A glycine sits in a short loop between helices on this target, and because it has no side chain, it leaves a patch of backbone open to whatever binds there. The target is an HTH cro/C1-type domain-containing protein from Roseobacteraceae, and the binder is a nanobody of 112 residues. Every structure and every effect on binding described here is computed rather than measured.

Target sequence: MDLLTKEKLARRHDDSVEACAIRLRAARLMTGLSQADAAAEAGASNTALNNAERARNYPQTKVMRWLYRAHRVDFNFLLAGEFSQLPADVQSAIFAILSDMNETPATDQKSN

Starting nanobody: EVQLVESGGGLVQAGGSLRLSCVASGIAVSELRPAWYRQPPGNERDWVATIADGKVYYADSVKGRFTVSRDNAKNTLYLQMNSLEPEDTATYYCWDNARRIWGQGTLVTVSS

The two are predicted to dock like this:
């Protein structure tokens, strides 16, 4: 996957709640954990994690810290879309998942 | 004691098929948060596939050729590999994200 495609999928430098939600969901999906299980491991409520993945809020610090410590997904990826620092296997998984999520037509309201 | 044991590796001609097994003990396979990884000879470990939210995510290089499945009765996770290429030559590992445990691996060699 080329660099320009990665920048678009990660929404590099986009710190909006929408961009963070997309990166958070991809990171959680990489773990194989449900929202409920991921929230429990992070010490957060299922509602808080679901709201963050739906772009209602930014991710809680405890969720981000859990992803960093347990799954090697750092704050710069989650909050800013920086990805060159991610381990190669983490990058491979995250970008395959982001690519799959981007094929969902619900976010594209353009006709034609 | 939770253990993962891979089997089914071997020598196969290019274009062939092979099914790998990962037998879980000490835990039901339905409770795993599983992924498949592979390590080509002399190279770093690479991500192959992860199950999350009732869906399997695949690396781009294996998408459409590899299929992950479970058999709860045999407590086994499978990786069905079709249309094998020499580049698929690697030691394949079963991984549980929730407990961060690896199997010992099974070697797949694809000859041209």
């Amino acid at each position: 996957m080329d660099l320009l495609t990665k920048e678009k999928l990660a929404r590099r430098h986009d710190d909006s709640v929408e961009a963070c939600a997309i990166r958070l969901r991809a990171a959680r999906l990489m773990t194989g954990l449900s929202q409920a299980d991921a929230a429990a491991e992070a010490g957060a409520s299922n509602t808080a994690l679901n709201n963050a993945e739906r772009a209602r809020n930014y991710p809680q610090t405890k969720v981000m810290r859990w992803l960093y410590r347990a799954h090697r997904v750092d704050f710069n990826f989650l909050l800013a879309g920086e990805f060159s620092q991610l381990p190669a296997d983490v990058q491979s998984a995250i970008f395959a998942i982001l690519s799959d999520m981007n094929e969902t037509p619900a976010t594209d309201q353009k006709s034609n | 004691e939770v253990q993962l044991v891979e089997s089914g590796g071997g020598l196969v001609q290019a274009g062939g098929s092979l099914r790998l097994s990962c037998v879980a003990s000490g835990i039901a396979v339905s409770e795993l948060r599983p992924a498949w990884y592979r390590q080509p000879p002399g190279n770093e470990r690479d991500w192959v596939a992860t199950i999350a939210d009732g869906k399997v995510y695949y690396a781009d290089s294996v998408k459409g050729r590899f299929t992950v499945s479970r058999d709860n009765a045999k407590n086994t996770l499978y990786l069905q590999m079709n249309s094998l290429e020499p580049e698929d030559t690697a030691t394949y590992y079963c991984w549980d994200n929730a407990r961060r445990i690896w199997g010992q691996g099974t070697l797949v060699t694809v000859s041209s």

Numbering runs sequentially along each chain, with no antibody scheme applied. The glycine is target G32, followed in its loop by L33 and S34. Nearby helices carry R28, L29, T31, D37 and E41, and a helix later in the chain supplies A93, A96, I97 and D100.

In the starting model, the nanobody's CDR1 reaches G32, L33 and D37. CDR2 covers R28, L29, G32, I97 and D100, while CDR3 touches T31 and A70. Framework W47 lies across target S92, A93 and A96, and framework R45 pairs with target D89 while sitting near the like-charged R72. All swaps are in the binder, and each variant is compared with the working design, meaning the best one so far.

According to the structural model, R33E greatly decreases binding to the target. Binder R33, in CDR1, lies against target G32 and L33 and forms a salt bridge with D37. With glutamate there, the model cannot place the nanobody reliably. The likely reason is that the swap replaces an attraction to D37 with a repulsion, so the starting sequence remains the working design.

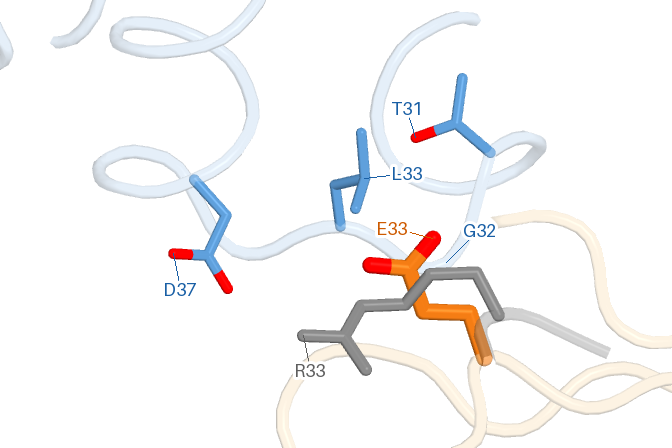
R33E near target G32, L33 and D37, with the old side chain in gray, the new one in orange and target residues in blue. In every panel, a dashed line is a polar contact in that particular model; some don't hold up in repeat predictions, and the text doesn't count them.

As a result of R100K, predicted affinity increases. The arginine in CDR3 rests against target A70, whereas the lysine forms a salt bridge with target E41. Elsewhere, framework K63 gains a salt bridge with target D100. Both side chains are positive, so the benefit probably comes from where the slimmer lysine can put its charge. R100K enters the working design.

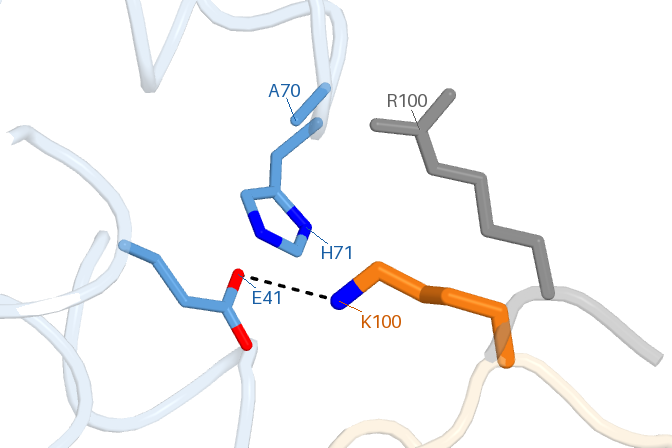
R100K with target E41, A70 and H71.

For T50S+Y57K+A98V, the computed call is much worse, and the variant is dropped. No dependable complex emerges. In the working design, binder T50 only grazes target L29, M30 and G32, and binder A98 only grazes L33 and E41. Binder Y57 does more, laying its ring against target L29, I97 and D100. Trading that broad surface for a flexible, charged chain is a plausible cause, but the three swaps cannot be judged separately.

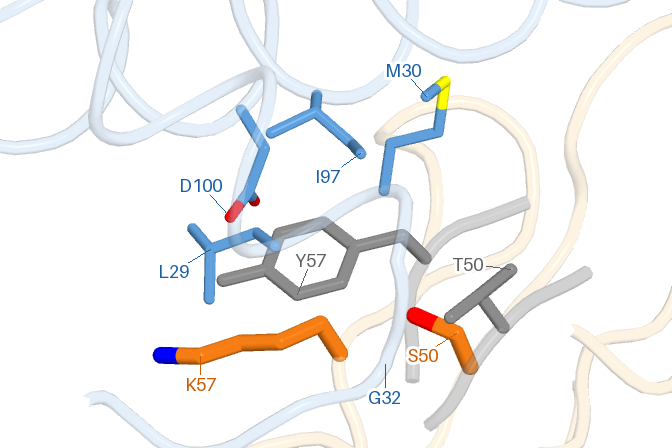
Y57K and T50S with target L29, M30, G32, I97 and D100.

Once I51Y+K55R+A98K is in place, the binder is expected to hold the target more tightly. In CDR2, Y51 brushes target G32 just as the isoleucine did. R55 keeps the lysine's salt bridge with target D100 and also reaches T104, with hydrogen bonding that includes its backbone. In CDR3, K98 extends much farther than alanine, lying along target D37 and pairing with its charge.

The surrounding contacts adjust as well. Binder W47 trades target S92 for I97, binder N97 gains G32, and binder R33 lets go of G32 and L33. The new polar contacts suit this acidic surface, although no single swap can claim the gain. All three are carried forward.

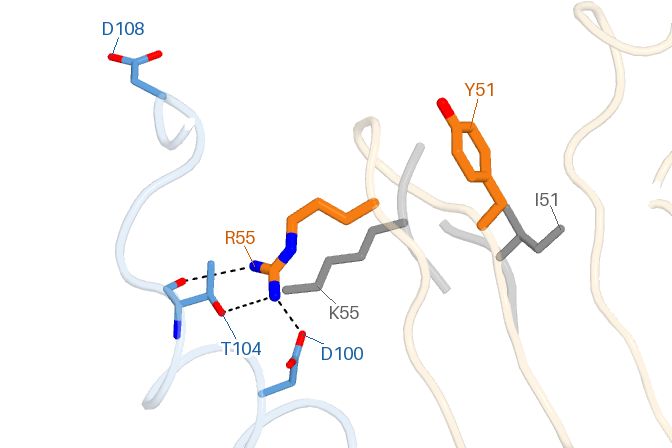
K55R and I51Y, with target D100, T104 and D108.

The modelled effect of R33H+A52N+Y58D is strongly unfavorable for binding. The nanobody no longer has a trustworthy placement, and the working design stays. Histidine is shorter than arginine and mostly neutral, so it is a poor substitute in the salt bridge with target D37. Asparagine adds a polar group where binder A52 meets G32, and aspartate adds a charge where binder Y58 skims A96. Any of these could contribute.

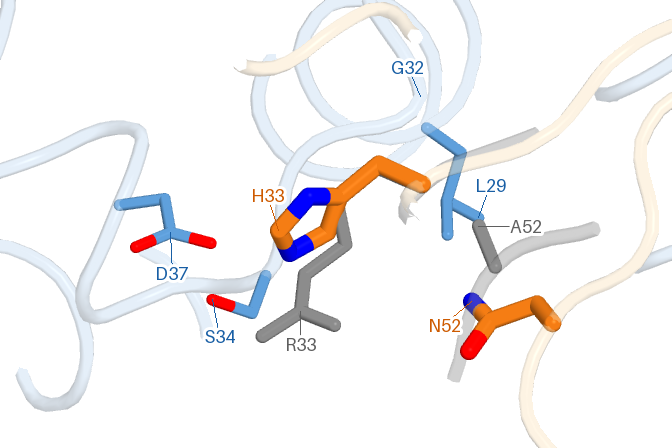
R33H and A52N laid onto the earlier design's pose, with target L29, G32, S34 and D37.

According to the model, A52N alone sharply decreases binding. The asparagine keeps the alanine's contact with target G32 and adds a hydrogen bond to the backbone of L29. Binder R33 returns to G32 and L33, and W47 moves from target I97 back to S92. However, neighboring binder D53 loses both its salt bridge with R28 and its contact with L29.

A new hydrogen bond can evidently cost more than it brings, here perhaps by pulling the adjacent residue out of position. The swap is rejected, and it may be enough to account for the preceding variant's loss too.

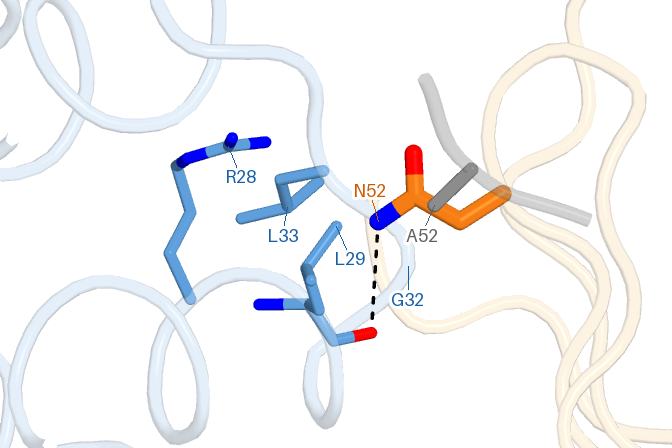
A52N with target R28, L29, G32 and L33.

With R55P+K98S+K100R, predicted affinity falls steeply. The model finds no convincing way to dock this variant, so it is set aside. Proline cannot reproduce R55's contacts with target D100 and T104, and it constrains the CDR2 backbone. Serine gives up K98's salt bridge with D37, and binder position 100 reverts to the arginine that did not pair with E41 in the starting model. Several charge pairs are put at risk together, so the loss cannot be assigned to one.

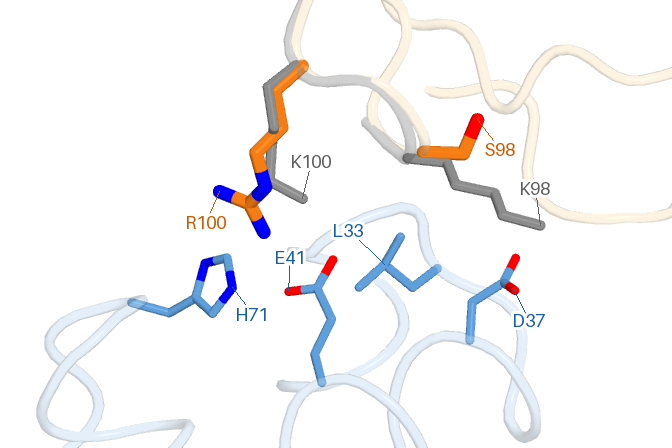
K100R and K98S laid onto the earlier design's pose, with target L33, D37, E41 and H71.

For E31K, the predicted call is no real difference. Neither glutamate nor lysine at this CDR1 position keeps a consistent contact with the target. Compare this with the charge reversal at binder position 33, which faces an acid directly: charge seems to matter where it has a partner. The working design keeps E31.

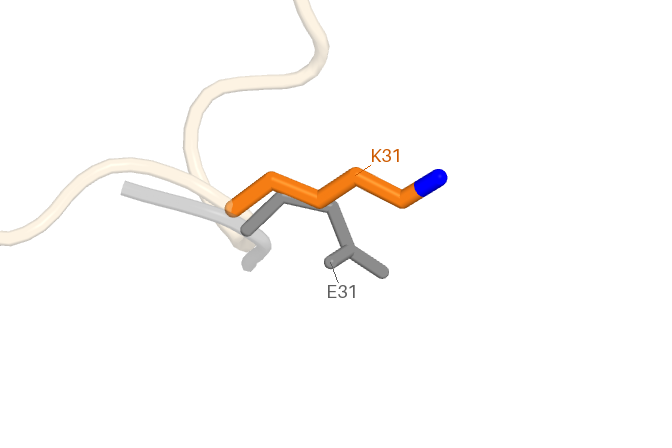
E31K, with no target residue close enough to be drawn.

Once N97L is introduced, the binder is predicted to bind far more loosely. Binder N97, in CDR3, sits against target G32, and with leucine the complex becomes too uncertain to read. The two side chains are similar in size, but leucine is wholly nonpolar and may sit badly beside the loop's exposed backbone. The asparagine is retained.

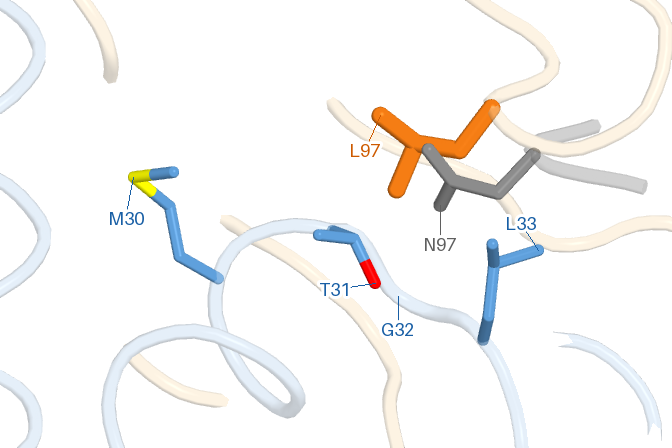
N97L with target M30, T31, G32 and L33.

The computed effect of A52V is favorable for binding. In the working design the alanine touches only target G32, whereas valine touches both G32 and L29. Its extra methyl groups appear to fill the space beside the leucine, and binder D53 keeps its salt bridge with R28. Set against A52N, this suggests that the spot suits a modest amount of nonpolar bulk better than a polar amide. A52V joins the working design.

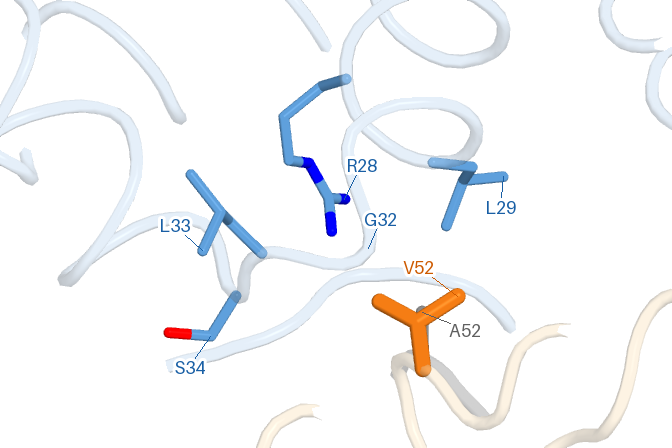
A52V with target R28, L29, G32, L33 and S34.

According to the prediction, D53Y greatly weakens binding. The aspartate in CDR2 pairs with target R28 and lies against L29. Tyrosine instead settles against S34 and hydrogen-bonds to its backbone, and the whole nanobody shifts.

In the new position, binder R33 gains target G32, W47 gains S92, and N97 hydrogen-bonds to the backbone of T31. Meanwhile V52 leaves G32, Y57 leaves L29, and K63 loses its salt bridge with target D100. The new contacts apparently fail to replace the R28 pairing and the fit around it, so D53 stays.

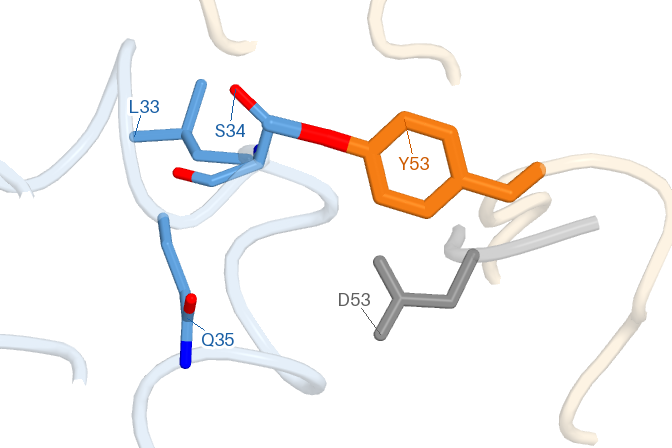
D53Y with target L33, S34 and Q35, the old binder laid onto the new pose.

As a result of N97L, now made in the design that carries V52, predicted affinity drops heavily. Here the asparagine contacts both target T31 and G32, and leucine again leaves the model without a credible arrangement. The same result on two backgrounds strengthens the inference that a greasy side chain is unsuited to this edge of the loop. The swap is not kept.

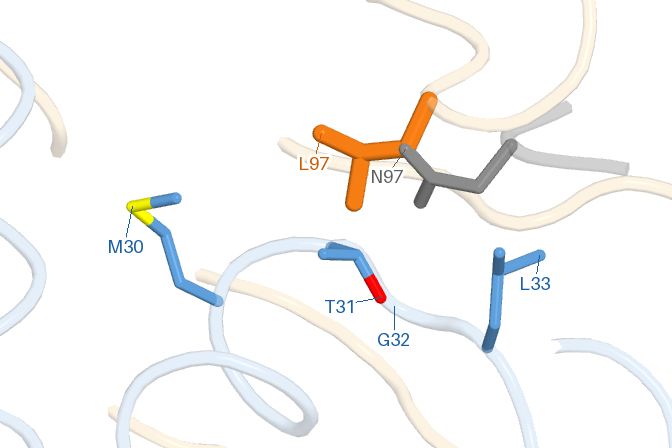
N97L in the V52 background, with target M30, T31, G32 and L33.

For D53H, the modelled call is much worse. Histidine gives up the aspartate's contacts with target R28 and L29 and lies against S34 and the C-terminal N112. As with tyrosine, binder R33 gains G32, W47 gains S92, N97 bonds to the T31 backbone, and K63 loses target D100. Binder N97 also slips off G32.

Both rings remove the negative charge and add bulk, so either property could be responsible. The working design keeps its compact acid opposite R28.

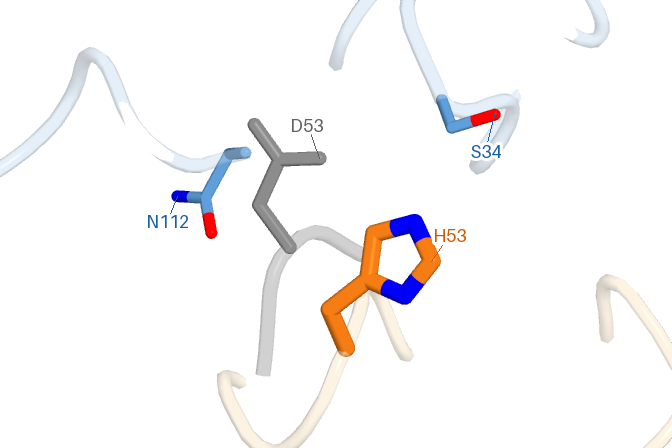
D53H with target S34 and N112, the old binder laid onto the new pose.

Once R33G+V52L+Y58F is made, the binder is expected to hold the target much less tightly. No reliable complex is obtained, and the variant is discarded. Glycine removes the arginine that contacts target L33 and pairs with D37. Leucine may be too long for the space valine occupies against L29 and G32. Phenylalanine only removes a hydroxyl from Y58, which lightly touches target A96 and D100. The first two look the likelier causes, but the combination leaves that open.

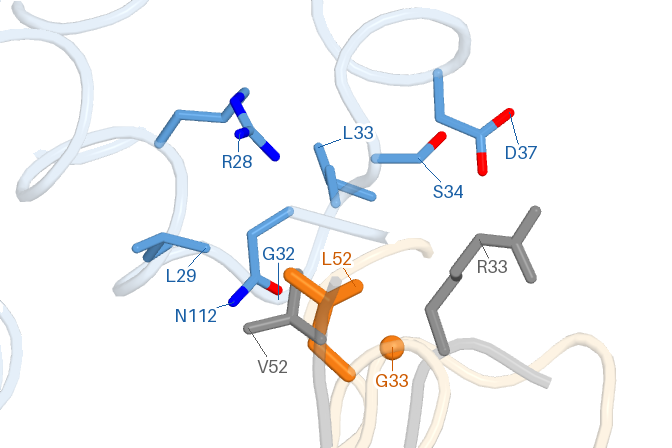
V52L and R33G with target R28, L29, G32, L33, S34 and D37.

The predicted effect of N97D is strongly unfavorable for binding. Aspartate has almost the shape of the asparagine that rests against target T31 and G32, yet the model cannot settle on a bound position. It lacks the amide's hydrogen-bond donor and may bring a negative charge close to backbone carbonyls. Leucine also lacks that donor, so a neutral amide would fit all the results at this position, though the contacts do not establish the mechanism. N97 remains.

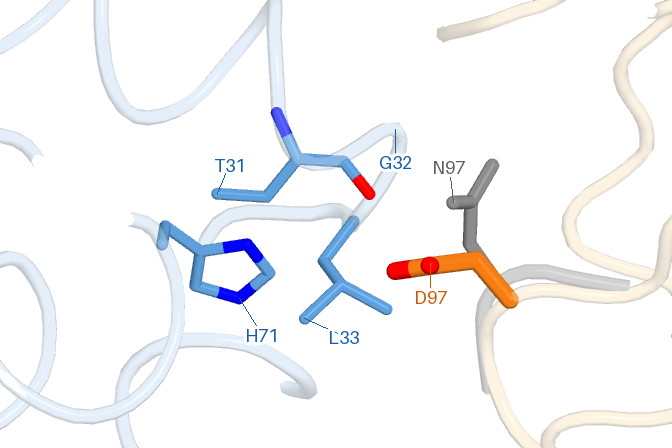
N97D laid onto the earlier design's pose, with target T31, G32, L33 and H71.

According to the structural model, R55V leaves binding essentially unaffected. Binder R55 reached target D100 and T104 when it was introduced, but in the current working design it only skims D100. Valine makes no lasting contact, and little seems to be lost. A contact seen in one model need not persist as the design changes around it. With no gain from the swap, R55 is kept.

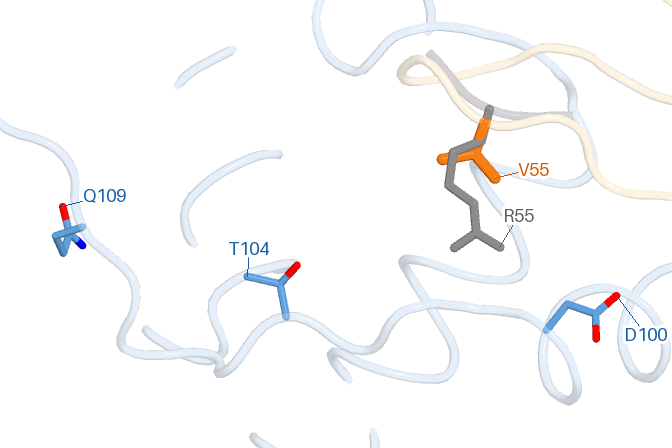
R55V with target D100, T104 and Q109.

As a result of V52P+D53N+K98N, computed affinity decreases greatly. The variant has no believable docked structure and is not taken forward. Proline replaces the valine against target L29 and G32 and restricts the backbone of CDR2. The two asparagines remove the charges that pair binder D53 with R28 and binder K98 with D37. Losing those pairings could explain the result, but so could a distorted loop.

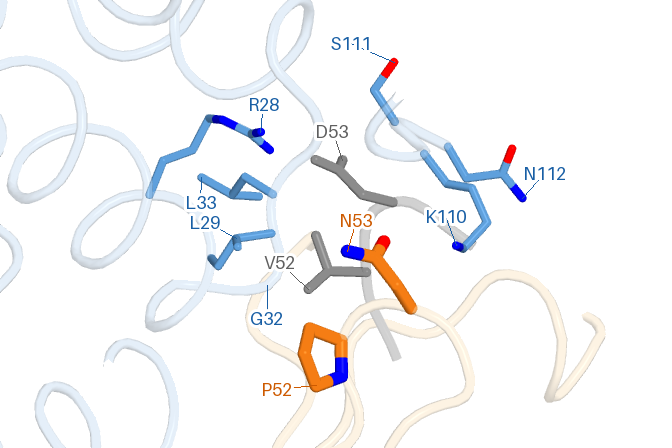
V52P and D53N with target R28, L29, G32 and L33.

The best design overall is therefore the starting nanobody with I51Y+A52V+K55R+A98K+R100K. It is predicted to bind far better than the start, and its interface is modelled with confidence.

Final sequence: EVQLVESGGGLVQAGGSLRLSCVASGIAVSELRPAWYRQPPGNERDWVATYVDGRVYYADSVKGRFTVSRDNAKNTLYLQMNSLEPEDTATYYCWDNKRKIWGQGTLVTVSS

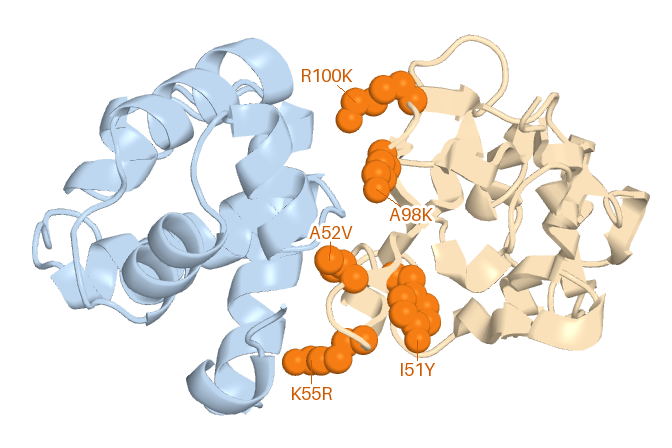
The final complex, with the target in pale blue, the binder in pale orange and side chains that differ from the start as orange spheres.

The predictions favor a binder that fits closely around target L29, T31 and G32 and matches the charges nearby. At the center, binder position 52 does best with valine, a compact nonpolar side chain against L29 and G32, and position 97 favors asparagine against T31 and G32. Binder Y57 spans target L29, I97 and D100, and W47 covers A93 and A96. Both are worth preserving on structural grounds, although neither is tested alone.

Around that center, the models favor aspartate at binder position 53 for target R28, arginine at 33 for D37, and lysine at 100 for E41. Binder K98 also pairs with D37, though it arrives as part of a combination, and framework K63 pairs with target D100. Binder positions 31 and 55 tolerate the single swaps tried there. The changes to avoid, as predicted, are an acid at binder position 33, asparagine at 52, a bulky ring in place of the acid at 53, and leucine or aspartate at 97.